Scientist: A phenylalanine on a loop between helices marks the site on our target, dephospho-CoA kinase GrpB from Piscirickettsia.

The target sequence is MINLIPYNSSWPTLYQQEKIVLLKHINHWINTIEHIGSTSVPKLTAKPIIDILIGVESLKVADQYIIPTITKLNYSYIAKYEKELPERRYFQCLNHQRQHTHHIHLVETTSDFYKSHLLFRDYLRAHPRVAKQYAQHKLKLAPQFTDSNEYAQAKTHFIQETLRQARQ

The starting minibinder is QFLSAEELMNMSPEERQKYVSMLFKILFKSDGDEEDEEAQEIYKILAELAKAEAKAAKKKGKSSKQFLYLMASWGGDDADDDDFVQ

A model of the two together, with the target as the first chain:
């Protein structure tokens, strides 16, 4: 079941708390750390998962130093999608009930992944009407699917069109 | 008045994307009003199209690679990839 909840005003605080922990251990290897995804957009209905974007100069440095460090911070390193997404390193943090609480996306700052995620976030922040439409899109679509692939595909259309508008 | 998901699947991918872009231009002009009957019809078409596209992708391969790309792109509200955590 797709678990969407109304925007929680504590999500920025949860991000900042985790950012502080991460920076204590990895700050000297990274260029940027950002809150992304739906929890980073005010008033946007979302799954309660804090998405963190870490920008680096080189994934080679990340592979050698950052991945082992993040793994010691109660994150699981998720490598199985790297053939499809070689530009990203991915981590998941779970609570005691095995619910996802934080996801880390580690990419080079020059990557399309980095640029597109920030552009999408910034566009929704600047255009509350579009953010409301994204929330309605998700709410209208989620009940129509039992298959998560179908639901994700349905969201793809909105995301792609929003990025097209943002780049104009 | 709008083409069905079946008709859209019979188009080339490029023409389908142009039609979908038009549907979103209509949606972006609305304020997301739940009472807007035209918007509701567009959401229905987009849902049926997504189901058809997912079925077509499934026939071509295993887990959809494009789906993995896009799930990673949008974070937490896309997370249904916890099978490997088991």
């Amino acid at each position: 079941m797709i678990n969407l909840i109304p925007y929680n005003s504590s999500w920025p605080t949860l991000y900042q708390q985790e950012k502080i922990v991460l920076l204590k251990h990895i700050n000297h290897w990274i260029n940027t750390i950002e809150h992304i995804g739906s929890t980073s957009v005010p008033k946007l209905t979302a799954k309660p998962i804090i998405d963190i974007l870490i920008g680096v100069e080189s994934l080679k440095v990340a592979d050698q130093y950052i991945i082992p460090t993040i793994t010691k911070l109660n994150y699981s390193y998720i490598a199985k999608y790297e053939k499809e997404l070689p530009e990203r390193r991915y981590f998941q943090c779970l609570n005691h009930q095995r619910q996802h609480t934080h996801h880390i996306h580690l990419v080079e700052t020059t990557s399309d992944f980095y640029k597109s995620h920030l552009l999408f976030r910034d566009y929704l922040r600047a255009h509350p009407r579009v953010a409301k439409q994204y929330a309605q899109h998700k709410l209208k679509l989620a009940p129509q699917f039992t298959d998560s692939n179908e639901y994700a595909q349905a969201k793809t259309h909105f995301i792609q069109e929003t990025l097209r508008q943002a780049r104009q | 008045q709008f083409l069905s998901a079946e008709e859209l699947m019979n188009m080339s991918p490029e023409e389908r994307q142009k039609y979908v872009s038009m549907l979103f231009k209509i949606l972006f002009k609305s304020d997301g009003d739940e009472e807007d009957e035209e918007a509701q019809e567009i959401y229905k078409i987009l849902a049926e199209l997504a189901k058809a596209e997912a079925k077509a992708a499934k026939k071509k391969g295993k887990s959809s690679k494009q789906f993995l790309y896009l799930m990673a792109s949008w974070g937490g509200d896309d997370a249904d990839d916890d099978d490997f955590v088991q």

How do they meet?

Colleague: Every structure and outcome here is predicted, not measured. The binder's third helix lies against that residue, target Phe145, flanked by its second and fourth helices, and an acidic tail reaches target lysines.

Scientist: Would I regret ordering serine 21 to aspartate, serine 30 to lysine, leucine 49 to tyrosine and alanine 54 to glycine together?

Colleague: Probably; predicted binding gets worse. This candidate has no reliable pose, so any explanation is tentative. Binder Ser21 hydrogen-bonds to target Glu161, which might repel an aspartate.

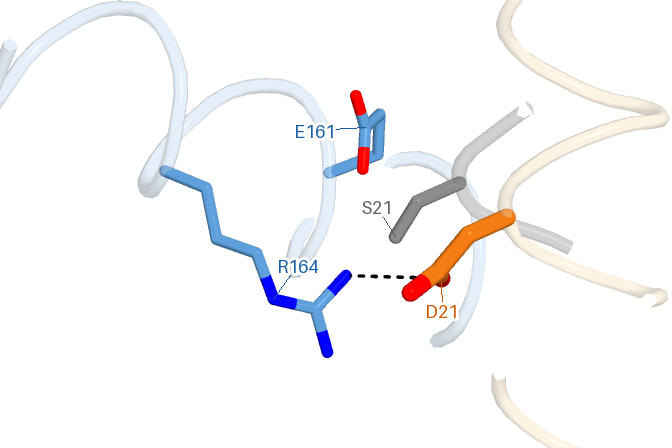
Serine 21 to aspartate near Glu161 and Arg164, with the old side chain gray, the new one orange and target residues blue. Here and below, any dashes link polar atoms that lie close in one sampled model; some don't hold up in repeat predictions, and the text doesn't count them.

Scientist: Which way does affinity move with methionine 71 to valine?

Colleague: Upward, in the prediction. Both side chains pack against target Ala152, so the local contacts don't explain the gain, though compact valine may fit more easily. This becomes the parent sequence.

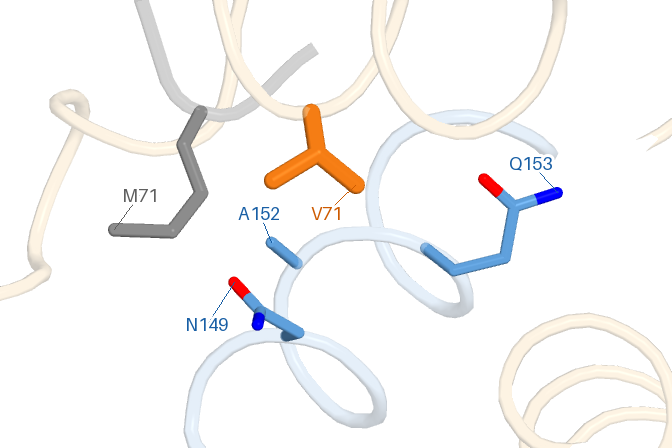
Methionine 71 to valine near target Asn149, Ala152 and Gln153.

Scientist: Are lysine 29 to isoleucine, alanine 47 to tryptophan and alanine 72 to tyrosine expected to enhance or reduce affinity?

Colleague: They are expected to reduce it sharply. Binder Trp47 adds target Leu141 and Ile29 has no lasting contact, while Tyr72 loses alanine's packing on target Leu85 and its backbone hydrogen bond to Arg88. Crowding is plausible, but no mutation is isolated.

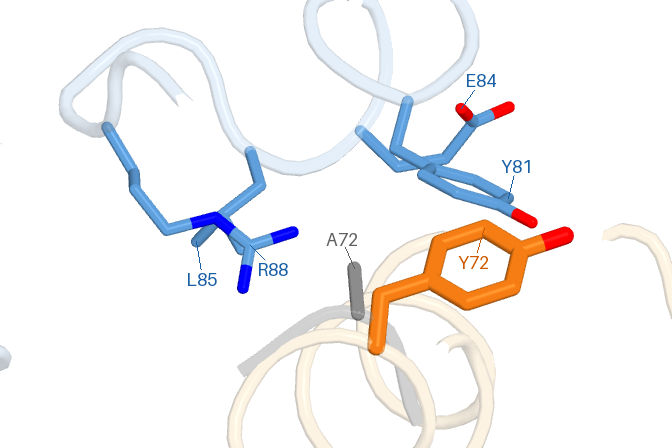
Alanine 72 to tyrosine near target Tyr81, Glu84, Leu85 and Arg88.

Scientist: With leucine 70 to phenylalanine, alanine 72 to lysine, aspartate 78 to leucine and phenylalanine 84 to tryptophan, is binding tighter or looser?

Colleague: Looser than the parent sequence, as modelled. Binder Asp78 hydrogen-bonds to target Ser38 and forms salt bridges with Lys138 and Lys155; uncharged leucine keeps none of this. That may outweigh the new contacts binder Trp84 makes around target Gln92.

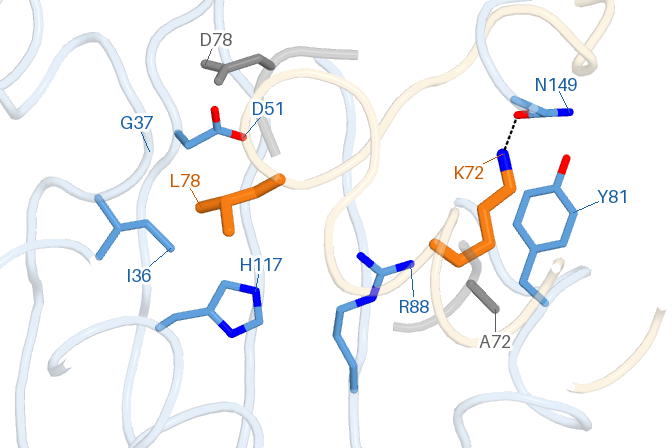
Aspartate 78 to leucine and alanine 72 to lysine near target Asp51, Tyr81 and Arg88, with the old binder laid onto the new pose.

Scientist: Would I regret ordering alanine 54 to valine?

Colleague: Not really; predicted binding is about unchanged. Valine keeps the packing on target Glu150 and adds Asn149, apparently to little benefit. The parent sequence stays.

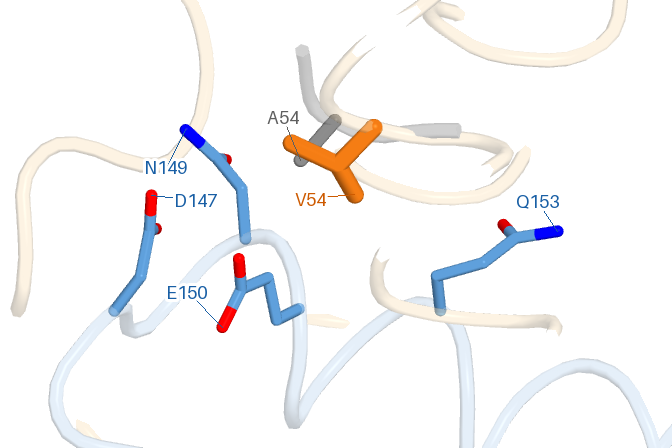
Alanine 54 to valine near target Asn149 and Glu150.

Scientist: Where does affinity go with alanine 54 to asparagine, alanine 72 to glycine and glycine 76 to asparagine?

Colleague: Downward, by prediction. The pose shifts, and although the binder's asparagines find contacts, Gly72 lets go of target Tyr81, Leu85 and Arg88. Glycine has no methyl to pack and may also loosen the helix.

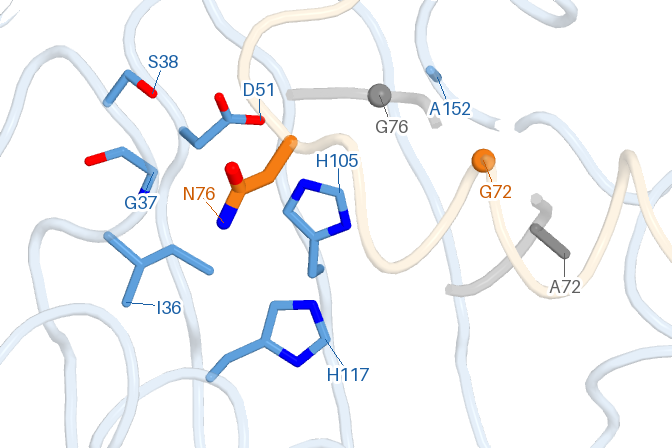
Glycine 76 to asparagine and alanine 72 to glycine near target Gly37, Asp51 and His117.

Scientist: Do lysine 44 to arginine, leucine 49 to glutamine, alanine 79 to glutamine and aspartate 82 to glutamine enhance or reduce affinity?

Colleague: They are expected to reduce it. Binder Gln79 gains a hydrogen bond to the backbone of target Ser148, but Gln49 only grazes target His157, where leucine packs. Binder Ala47 and Ala50 also leave target Phe145, so lost nonpolar contact may be the cost.

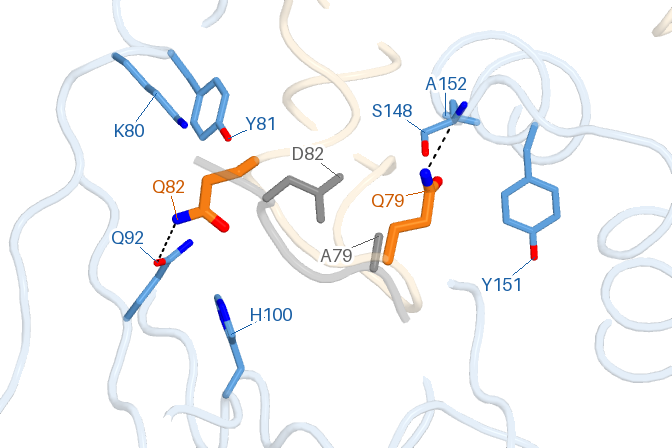
Alanine 79 to glutamine and aspartate 82 to glutamine near target Tyr81, Gln92 and Ser148.

Scientist: Does leucine 68 to lysine bind more tightly or more loosely?

Colleague: More loosely, according to the prediction. Lysine rests against target Glu84 as leucine does, but forms no salt bridge. Nonpolar packing seems to suit this spot, despite the nearby acid.

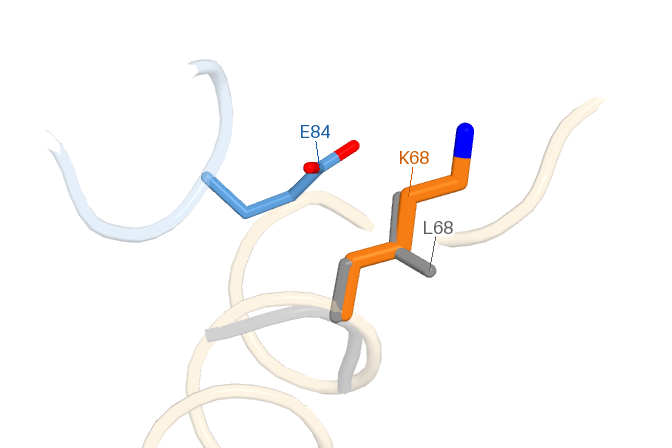
Leucine 68 to lysine beside target Glu84.

Scientist: Would I regret phenylalanine 28 to methionine, leucine 68 to serine, valine 71 to alanine and tryptophan 74 to phenylalanine?

Colleague: Probably; computed binding worsens. Binder Met28 loses target Arg129, Gln133 and Gln165, and Ser68 leaves Glu84. Binder Phe74 still sits by target Phe120, Ile159 and Leu163 but misses Thr156. The smaller side chains may underfill the interface.

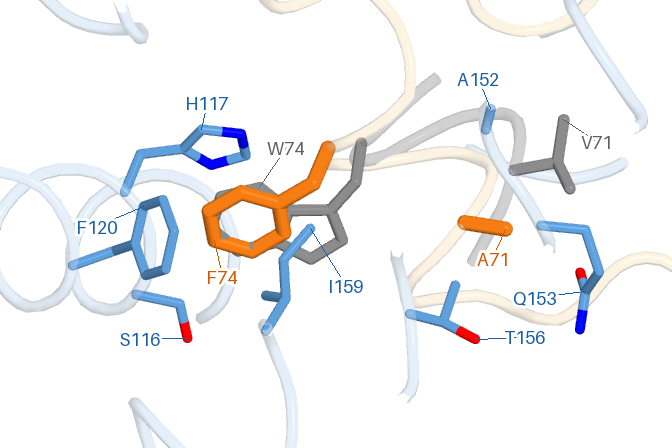
Tryptophan 74 to phenylalanine and valine 71 to alanine near target Phe120, Ala152 and Thr156.

Scientist: Which way does affinity move with tyrosine 43 to phenylalanine, phenylalanine 67 to alanine, aspartate 78 to threonine and aspartate 82 to arginine?

Colleague: Predicted affinity falls. The pose shifts, binder Ala67 gives up the ring's packing on target Asn149 and Gln153, and Thr78 merely rests on target Lys47. Losing the salt bridges at 78 again suggests that charge matters there.

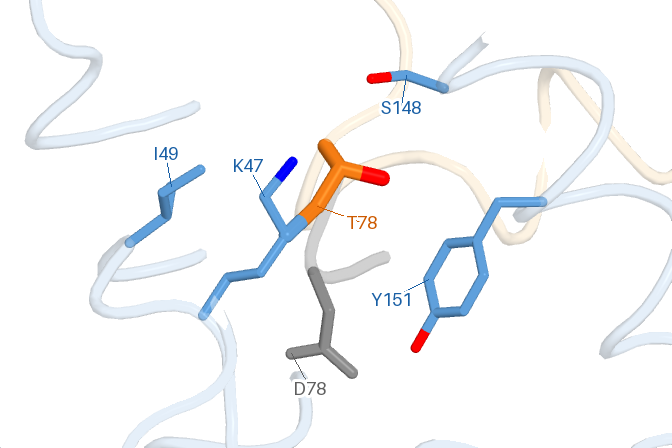
Aspartate 78 to threonine near target Lys47, Ser148 and Tyr151, with the old binder laid onto the new pose.

Scientist: Are lysine 51 to valine, leucine 70 to asparagine and serine 73 to methionine enhancing or reducing?

Colleague: They are expected to be enhancing. Binder Val51 packs on target Gln144 and Phe145, though lysine's hydrogen bond goes. Binder Asn70 hydrogen-bonds to target Gln153, and Met73 reaches beyond Phe113 to Leu85 and Asp112 while keeping its backbone bond to His117. Any could contribute, and all enter the parent sequence.

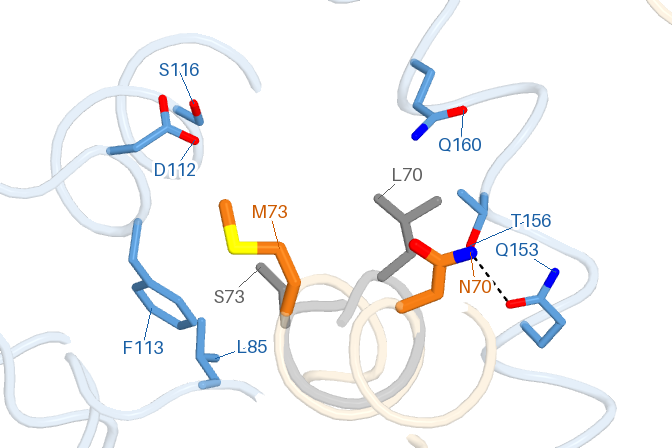
Serine 73 to methionine and leucine 70 to asparagine near target Leu85, Phe113 and Gln153.

Scientist: Is binding tighter or looser with leucine 27 to valine, alanine 54 to histidine, alanine 72 to leucine and aspartate 77 to tyrosine?

Colleague: Much looser, as modelled. Binder Val27 and Leu72 keep the old contacts and His54 hydrogen-bonds to target Glu150. Binder Tyr77, however, trades a salt bridge with target Lys155 for packing on Tyr81 and Asn149, perhaps a poor exchange.

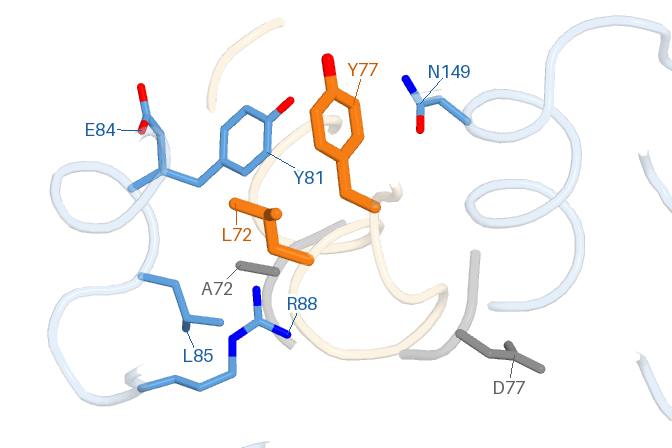
Aspartate 77 to tyrosine and alanine 72 to leucine near target Tyr81, Leu85 and Asn149, with the old binder laid onto the new pose.

Scientist: Would I regret ordering phenylalanine 28 to leucine, alanine 72 to phenylalanine and glutamine 86 to glutamate?

Colleague: Probably; predicted binding gets far worse. Binder Leu28 touches target Val130 but loses Phe158 and Glu161, while Phe72 packs on target Arg88 without the backbone hydrogen bond. Either could hurt; position 86 stays clear of the target.

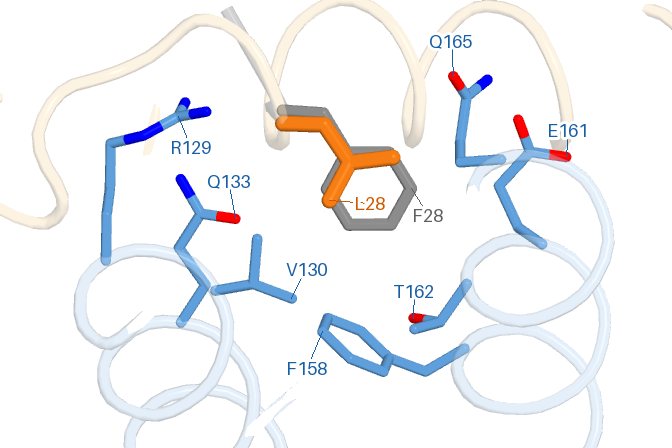
Phenylalanine 28 to leucine near target Val130, Phe158 and Glu161.

Scientist: Where does affinity go with serine 21 to methionine, phenylalanine 24 to tyrosine and phenylalanine 28 to glutamine?

Colleague: Steeply downward, in the prediction. Binder Met21 loses the hydrogen bond to target Glu161. Binder Tyr24 and Gln28 gain hydrogen bonds, but Gln28 abandons target Phe158 and Glu161. Polar bonds may not replace an aromatic ring here.

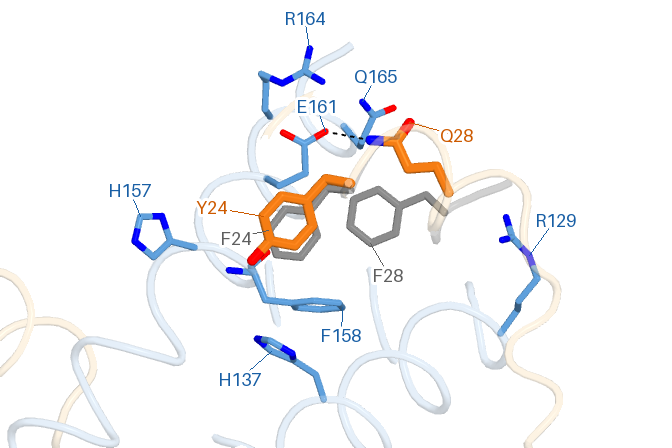
Phenylalanine 28 to glutamine and phenylalanine 24 to tyrosine near target Phe158, Glu161 and Gln165.

Scientist: Do alanine 50 to glycine, valine 51 to isoleucine, alanine 72 to histidine and aspartate 82 to glutamate enhance or reduce affinity?

Colleague: A large reduction is expected. Binder Ile51 and His72 keep the old contacts, but Gly50 only brushes target Phe145 and Ala154, where alanine packs. The missing methyl may matter, as may histidine's bulk.

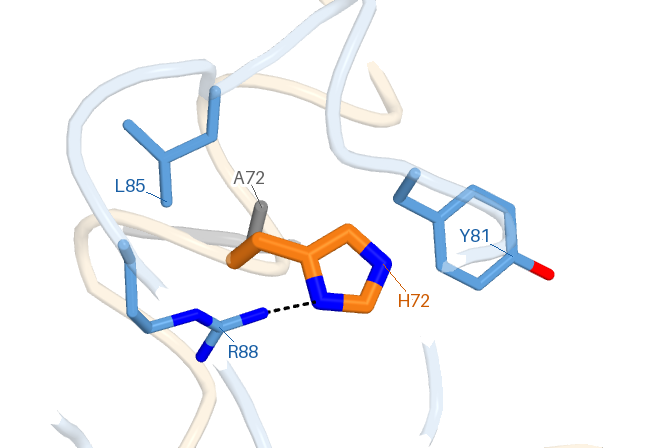
Alanine 72 to histidine near target Tyr81, Leu85 and Arg88.

Scientist: On the current parent sequence, does alanine 54 to valine bind more tightly or more loosely?

Colleague: Neither; it is predicted to bind about as well. Valine packs on target Phe145 and Glu150, which alanine only skims, but binder Ala50 loses Phe145, possibly cancelling the benefit. It isn't kept.

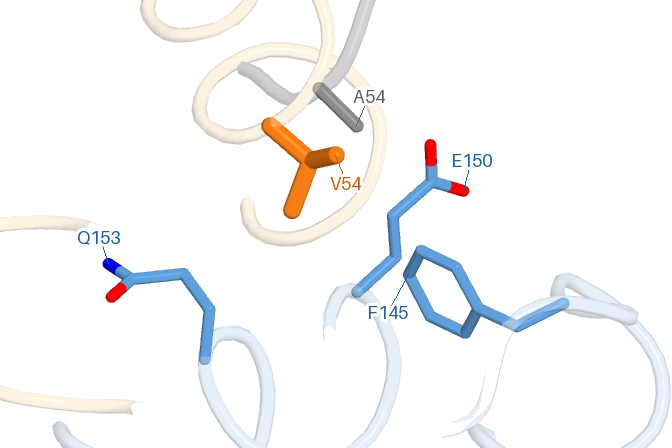
Alanine 54 to valine near target Phe145, Glu150 and Gln153.

Scientist: Would I regret alanine 50 to leucine?

Colleague: Probably; computed binding is far worse. Leucine keeps target Ala154 and reaches Leu141 and His157, but loses Phe145. Together with the glycine candidate, this suggests a space sized for a methyl group.

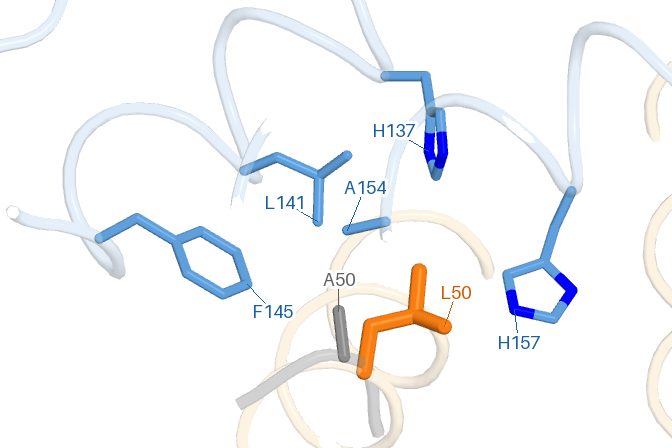
Alanine 50 to leucine near target Leu141, Phe145, Ala154 and His157.

Scientist: Which way does affinity move with glycine 32 to aspartate, glutamate 35 to aspartate, alanine 47 to valine and alanine 54 to valine?

Colleague: Predicted affinity rises. Binder Val47 adds target Gln144 to Lys140 and Leu141, and Val54 packs on Phe145, Glu150 and Gln153. The new aspartates make no lasting contact, though neighboring binder Asp33 gains a hydrogen bond to target Gln133. Val54 alone is neutral, so the gain probably needs some of the others. All are kept.

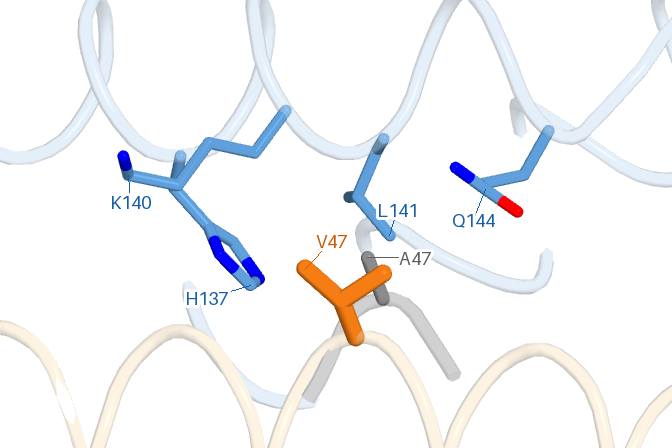
Alanine 47 to valine near target Lys140, Leu141 and Gln144.

Scientist: Which design is best overall?

Colleague: That last candidate, which also carries Val51, Asn70, Val71 and Met73. It has a confidently modelled interface and is predicted to bind far better than the start.

Its sequence is QFLSAEELMNMSPEERQKYVSMLFKILFKSDDDEDDEEAQEIYKILVELAVAEVKAAKKKGKSSKQFLYNVAMWGGDDADDDDFVQ

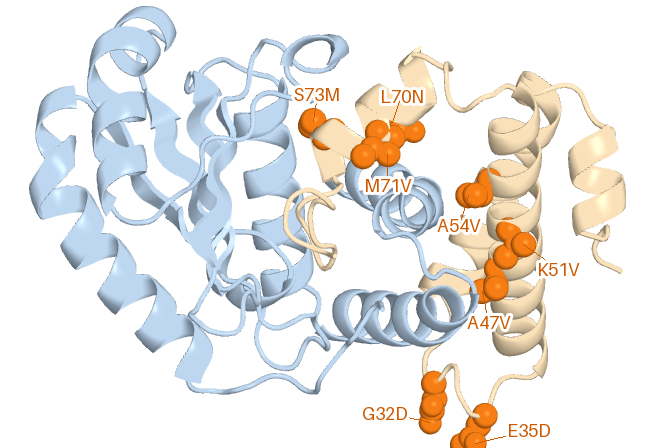
The final complex, with the target pale blue, the binder pale orange and side chains that differ from the start as orange spheres.

Scientist: What does this target want from a binder?

Colleague: The predictions favor aromatic binder residues at 24 and 28 against target Phe158, and Trp74 against Phe120, Ile159 and Leu163. Around target Leu141 and Phe145 they favor compact nonpolar side chains, valines at binder 47 and 51 and alanine at 50. The binder's fourth helix does best with Leu68, Val71, Ala72 and Met73. Polar links come from binder Ser21 to target Glu161, Asn70 to Gln153, and Asp77 and Asp78 to Ser38 and Lys155.

They disfavor leucine at 50 and lysine at 68, each tried alone. Less certainly, since those mutations come in groups, they disfavor glycine at 50, replacing Ala72, losing the ring at 28 and removing the charge at 77 or 78.